# Nanobody design against a DUF721 domain-containing protein

The target is a DUF721 domain-containing protein from Candidatus Curtissbacteria.

Target sequence: MFRPVGSLIGNLHLRSKSQDVILALQVKRIAQEQIAKTVRDLPQEAIAQIKVKSFSNGQLTILAPTLISLELKMRSEGLKDQINRAFGEEIIKKIVFRVK

Starting nanobody, numbered sequentially along the chain: QVQLQESGGGLVQPGGSLRLSCAASGFTLSDYMMRWYRQAPGEEREFVAFIISITGITNYADSVKGRFTISRDNGKNTLYLQMNSLKPEDTAVYFCVARLSSSNRSWGQGTQVTVSS

Predicted complex (target, then binder):
Amino acid sequence: MFRPVGSLIGNLHLRSKSQDVILALQVKRIAQEQIAKTVRDLPQEAIAQIKVKSFSNGQLTILAPTLISLELKMRSEGLKDQINRAFGEEIIKKIVFRVK
Amino acid sequence: QVQLQESGGGLVQPGGSLRLSCAASGFTLSDYMMRWYRQAPGEEREFVAFIISITGITNYADSVKGRFTISRDNGKNTLYLQMNSLKPEDTAVYFCVARLSSSNRSWGQGTQVTVSS
């Protein structure tokens, strides 16, 4: 099984500010890769407009134009699962889409 | 039964090297994000390094970057921490960690590393 369900290690007195920053950068990087794979059926110009804005407290924020955001929202459960599987931990708890 | 067992710690002089091992049983190590932490006497546990499941991308705390290397051998179901150019401030108990579910995390018992002149 590639999908663990769990809380962040920080709840276990293991959080550090440097780990949180490093992890957020990797989440954004992996999310961009998984988004591109999930929507590879879209034109490259459309894919290029998708930006991963931030990750904090299990929430991933994605910016895209309205029509692209709607498409991503329809695929959001699958996208969340793919990102978490790539990490090997439930890193993403919620994806929020914002129109840019 | 999920278990993690650290080994390879010991006494070493400054500038020396050690390789820690973390043998996993009861689960496939490469399916999970794996981490090393350490705890010096009187201190809170400190992040050392992680390796991401699918991509194998590694990251390190600034204090060990360039000196330590996290790796894994999927055939042996084992995680490693290669520690080079060891310093007295690296003295700690080192733990490997996997988070397998929301209520089930797996920790080893730790292995002591002592760097002393």

All structures and effects described here are computed predictions, not measurements.

## Round 1: R35H, I54G, R99K

Should the binder carry R35H, I54G and R99K, its predicted affinity falls sharply. In the starting design, which stays the baseline, R35 hydrogen-bonds to target Q19, both R35 and R99 form salt bridges with target E89, and I54 lies against target R85 and A86. The variant cannot be placed reliably. Altering both partners of E89 at once may be costly, but no replacement is tested alone.

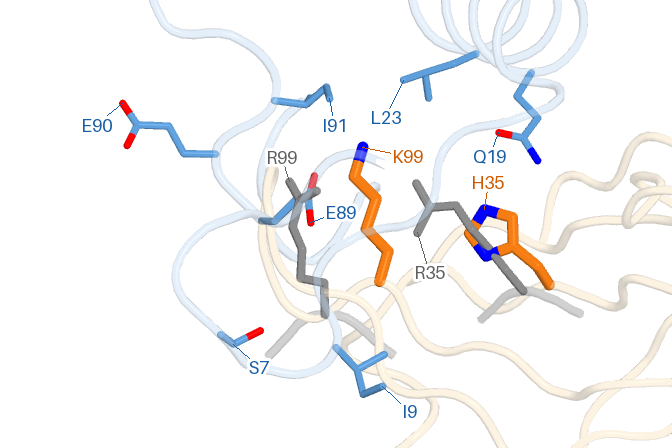
R99K and R35H near target Q19 and E89, with old side chains in gray, new ones in orange and target residues in blue. These views use one predicted model apiece and draw its polar contacts as dashes; the description keeps to bonds found in a majority of the models.

## Round 2: S53K, R99K, R105L

Assuming the binder acquires S53K, R99K and R105L, the complex is predicted to be more stable. The pose shifts. In CDR3, L105 meets target L14, where arginine had no steady contact, and binder R35 also reaches L14. A leucine plausibly suits this hydrophobic spot.

In CDR2, K53 keeps the backbone hydrogen bond to target F87 and adds contact with G88. K99 still touches target E89, but loses the salt bridge and sits near the like-charged target K93. Binder M33 loses target L23. All three replacements enter the baseline and share the credit.

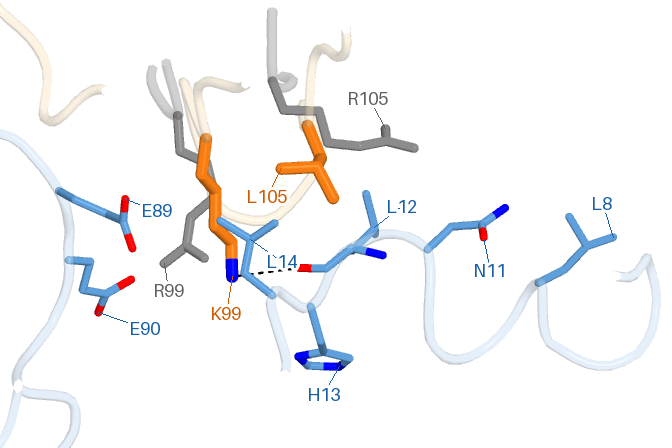
R99K and R105L with target L12, L14 and E89.

## Round 3: K53G, K99R, S102R

Relative to the baseline, K53G with K99R and S102R is predicted to bind far worse, and no dependable pose emerges. R99 merely restores the starting residue, so suspicion falls on the other two. Glycine may loosen the backbone that bonds to target F87, while R102 adds bulk and charge where serine had no steady contact. The baseline is unchanged.

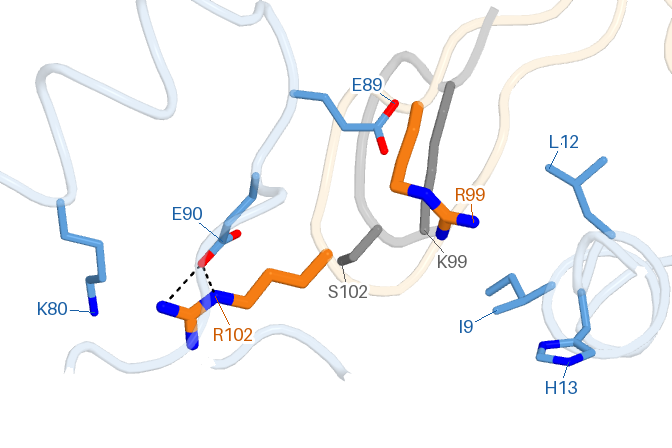
K99R and S102R near target E89 and E90.

## Round 4: K53L, V97I, L105F

This round logs K53L, V97I and L105F, and predicted affinity worsens greatly. Baseline V97 and L105 both rest against target L14, and K53 lies beside target F87 and G88. Enlarging both CDR3 residues could crowd L14, but the variant's position is too uncertain to show this. None is kept.

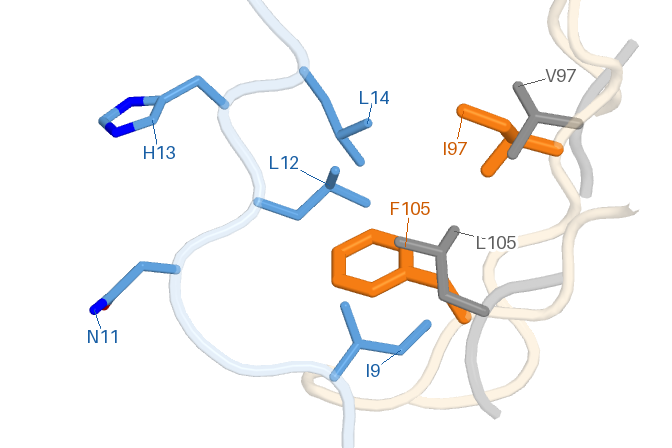
L105F and V97I around target L12 and L14.

## Round 5: I57T, T58A, N59S

The predicted interaction between the target and the I57T, T58A, N59S variant benefits. In CDR2, S59 keeps the hydrogen bond to target Q26 but gives up asparagine's packing against I22 and Q26. Framework F47 now reaches target I22, perhaps because serine leaves it room.

T57 only grazes target Q26, where isoleucine also brushed R29 and I30, and position 58 has no steady contact before or after. Binder K99 is no longer close to target K93, which may ease repulsion. All three replacements join the baseline.

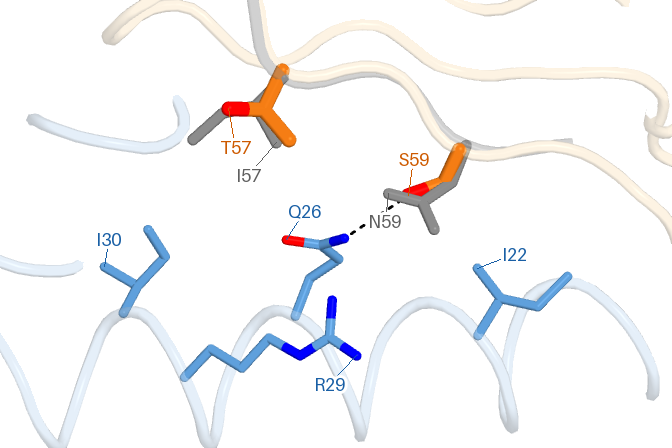
N59S and I57T beside target I22, Q26, R29 and I30.

## Round 6: I54V, S59G, N104R

The set I54V, S59G and N104R is predicted to be roughly binding-neutral. V54 preserves isoleucine's packing and backbone bond with target A86. G59 loses the hydrogen bond to target Q26 and just skims I22, while R104 gains a faint contact with target N11. Binder F50 loses target Q19. The serine's bond thus appears dispensable, unless another change offsets its loss. The baseline stays.

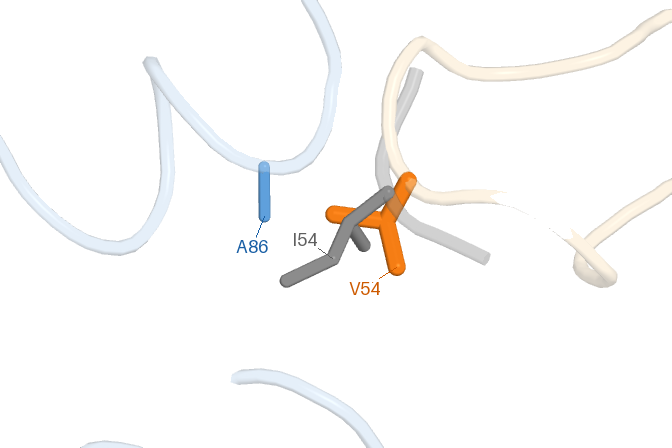
I54V next to target A86.

## Round 7: Y32Q, F50Y, S59T

Should the binder carry Y32Q, F50Y and S59T, its modelled affinity drops steeply, with no reliable pose. Baseline F50 lies across target Q19, I22, L23 and Q26, a helical surface where tyrosine's hydroxyl may be hard to bury. Threonine adds a branch at the position bonding to Q26, while Y32 had only brushed target F87 and G88. The causes cannot be separated, and the set is dropped.

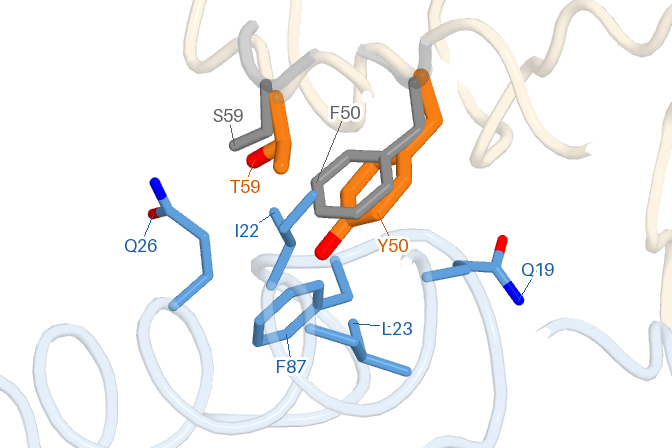
F50Y and S59T near target Q19, I22, L23 and Q26, with the variant laid onto the baseline pose.

## Round 8: F50L, I54Y, L105F

Assuming the binder acquires F50L, I54Y and L105F, the modelled complex is much less stable. L50 only grazes target Q19 and I22, losing the ring's contacts with L23 and Q26. Y54 keeps its hold on target A86 and adds contact with I30 and a hydrogen bond to target K37. F105 touches target L12 and L14, as leucine did.

The emptier space at position 50 is the likeliest cause, and tyrosine's new contacts do not rescue the variant. The baseline stands.

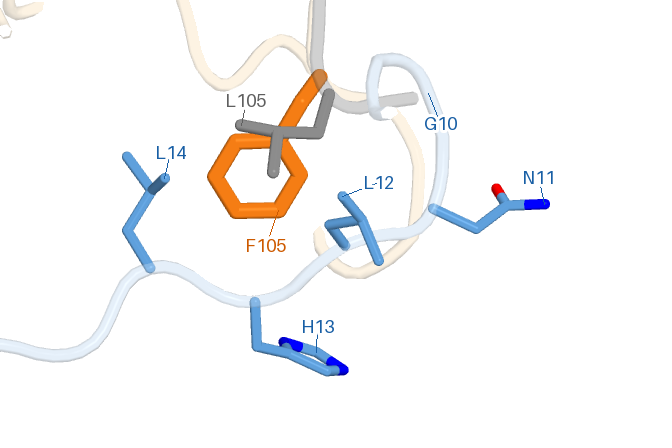
L105F against target L12 and L14.

## Round 9: I54S, T55R, G56D

Relative to the baseline, I54S with T55R and G56D is predicted to bind better. Where T55 had no steady contact, R55 forms a salt bridge with target E33, although it also approaches the positive target R29. S54 retains the packing and backbone bond with target A86, so a large hydrophobic side chain seems unnecessary there. Binder K53 gains its own backbone bond to A86.

D56, like the glycine before it, has no steady target contact. The new charge pair and backbone bond plausibly explain the gain, and all three replacements enter the baseline.

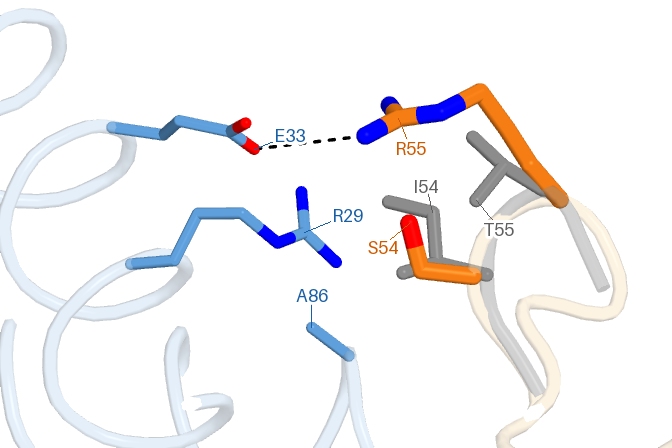
I54S and T55R with target R29, E33 and A86.

## Round 10: M33F, S54N, L105P

With M33F, S54N and L105P logged, computed affinity worsens severely and the pose is unresolved. In CDR1, baseline M33 makes backbone bonds to target F87 and G88 and nestles against F87 and E89, where a rigid ring may fit poorly. Proline could distort CDR3 beside target N11, L12 and L14, and N54 enlarges the residue at target A86. None carries forward.

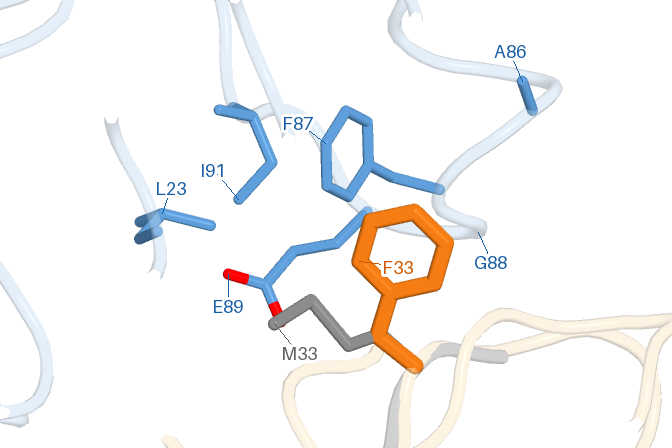
M33F near target F87, G88 and E89, overlaid on the baseline pose.

## Round 11: R35Y, F50E, L105F

The modelled interaction between the target and the R35Y, F50E, L105F variant suffers badly, leaving no trustworthy pose. Tyrosine cannot supply R35's salt bridge to target E89, and glutamate would put a charge against hydrophobic target I22 and L23. F105 kept leucine's contacts in round 8, so the other two seem likelier causes. The baseline holds.

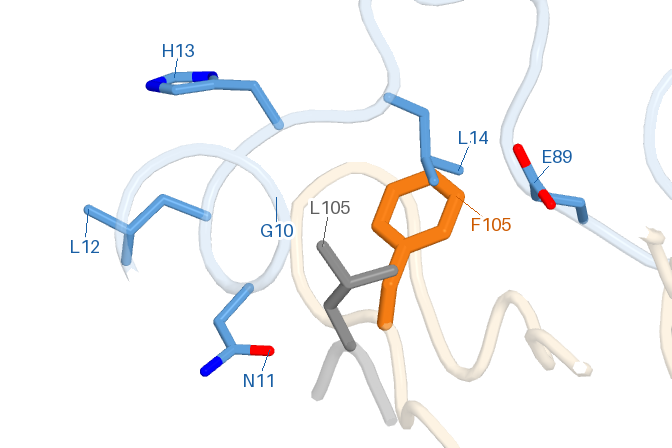
L105F near target L12 and L14, shown on the baseline pose.

## Round 12: F50Y, I52V, S59D

Together, F50Y, I52V and S59D are a large predicted loss for binding, and the variant has no settled position. All three alter CDR2 along the target helix running through I22, Q26 and I30. Valine shortens the side chain touching target I30 and F87, and aspartate brings a charge beside Q26. F50Y again appears in a poor variant, though never alone. The set is discarded.

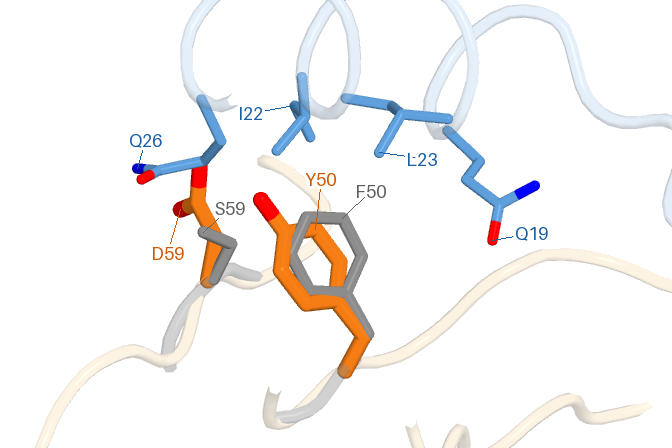
F50Y and S59D by target I22, L23 and Q26, superposed on the baseline pose.

## Round 13: D31I, I52T, L105H

Should the binder carry D31I, I52T and L105H, its expected affinity falls a long way. The pose is uncertain. D31 had only a glancing contact with target G88, whereas I52 met target I30 and F87, and L105 met N11, L12 and L14. Making both of these hydrophobic residues polar probably weakens their packing. The baseline is retained.

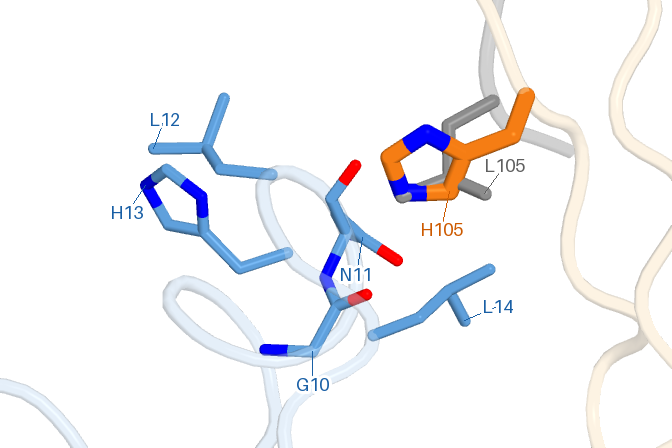
L105H near target N11, L12 and L14, laid onto the baseline pose.

## Round 14: R35G, S59K, S102Q

Assuming the binder acquires R35G, S59K and S102Q, the complex is expected to be far less stable, and it cannot be modelled with confidence. Glycine removes the side chain that links target L14, Q19 and E89, a likely major cost. K59 is much longer than the serine bonding to target Q26, while S102 had only skimmed target E90. None is adopted.

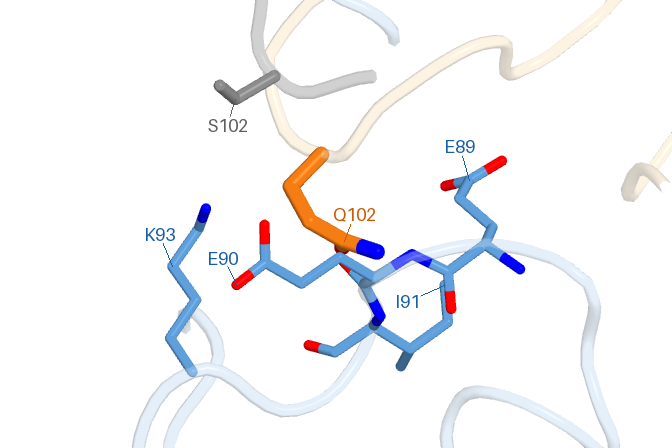
S102Q near target E89, E90 and K93, overlaid on the baseline pose.

## Round 15: F50N, S59R, L105K

Relative to the baseline, F50N with S59R and L105K is predicted to bind much worse, without a credible pose. Asparagine offers little hydrophobic surface to target I22 and L23, and arginine may crowd Q26. Lysine returns a positive charge to the position facing target L12 and L14. Any of these could contribute, and the baseline remains.

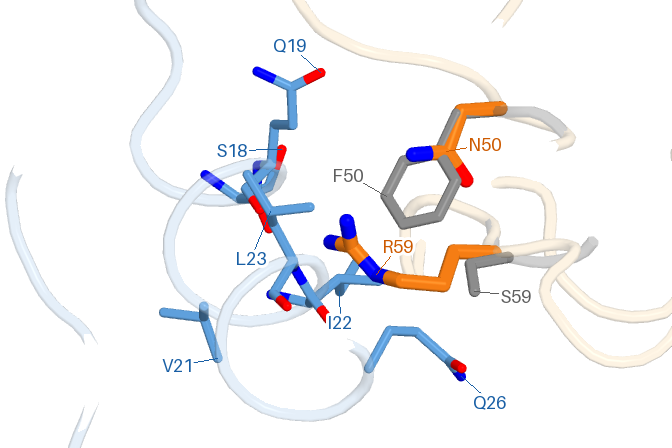
F50N and S59R along target Q19, I22, L23 and Q26, shown on the baseline pose.

## Round 16: M33N, F50V, T57V

Logging M33N, F50V and T57V gives greatly worsened predicted affinity and no dependable placement. Asparagine could still make M33's backbone bonds, but is shorter and more polar against target F87. Valine probably covers too little of the helix under F50, much as leucine did. T57 had only light contact with target Q26 and R29. The set is not kept.

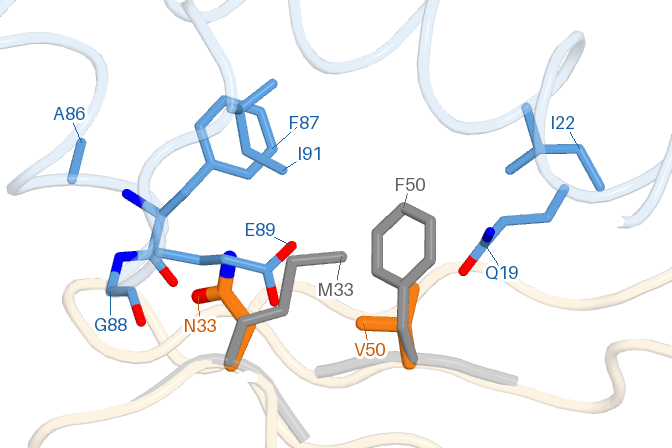
M33N and F50V near target Q19, I22, F87 and E89, superposed on the baseline pose.

## Round 17: Y32S, I52V, K53R

The computed interaction between the target and the Y32S, I52V, K53R variant suffers heavily, and the pose is unclear. V52 may fall short of target I30 and F87. However, arginine could in principle keep K53's backbone bonds to target A86 and F87, and Y32 only brushed target F87 and G88, so the contacts do not readily explain a loss this large. The baseline is unchanged.

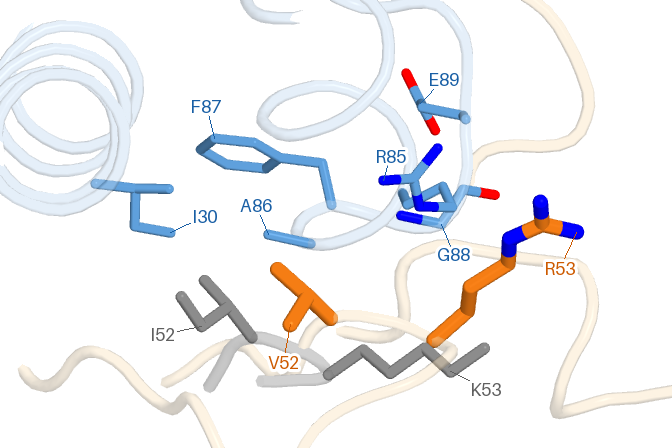
K53R and I52V beside target I30, A86 and F87.

## What the predictions favor

The best design is the round 9 baseline, which carries S53K, I54S, T55R, G56D, I57T, T58A, N59S, R99K and R105L. It has a confidently modelled interface and is predicted to bind far better than the start.

Final sequence: QVQLQESGGGLVQPGGSLRLSCAASGFTLSDYMMRWYRQAPGEEREFVAFIIKSRDTASYADSVKGRFTISRDNGKNTLYLQMNSLKPEDTAVYFCVAKLSSSNLSWGQGTQVTVSS

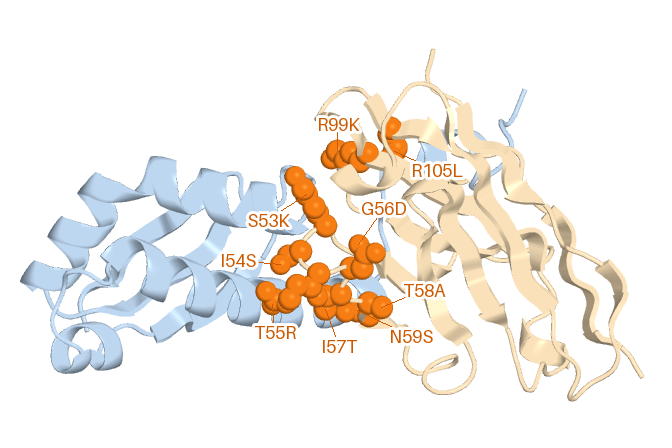
The final complex, with the target in pale blue, the binder in pale orange and side chains that differ from the start as orange spheres.

The predictions favor hydrophobic cover for the target helix: binder F47 and F50 over target Q19 and I22, with F50 extending to L23 and Q26, and binder I52 against target I30 and F87. Binder L105, helped by framework Y37 and W107, covers target L14.

The target's A86 to G88 stretch takes backbone hydrogen bonds from binder M33, K53 and S54, with serine, valine or isoleucine all accommodated at 54. Binder R35 pairs with target Q19 and E89, K99 lies against E89, and R55 reaches target E33. Position 59 appears to suit a small residue such as serine.

The predictions argue against replacing M33, R35 or F50, shrinking I52, exchanging K53 or L105, or putting a charge at 59. Every replacement was tested alongside others, so these preferences are inferences, best supported at F50, where tyrosine, leucine, valine, asparagine and glutamate all appear only in much poorer designs.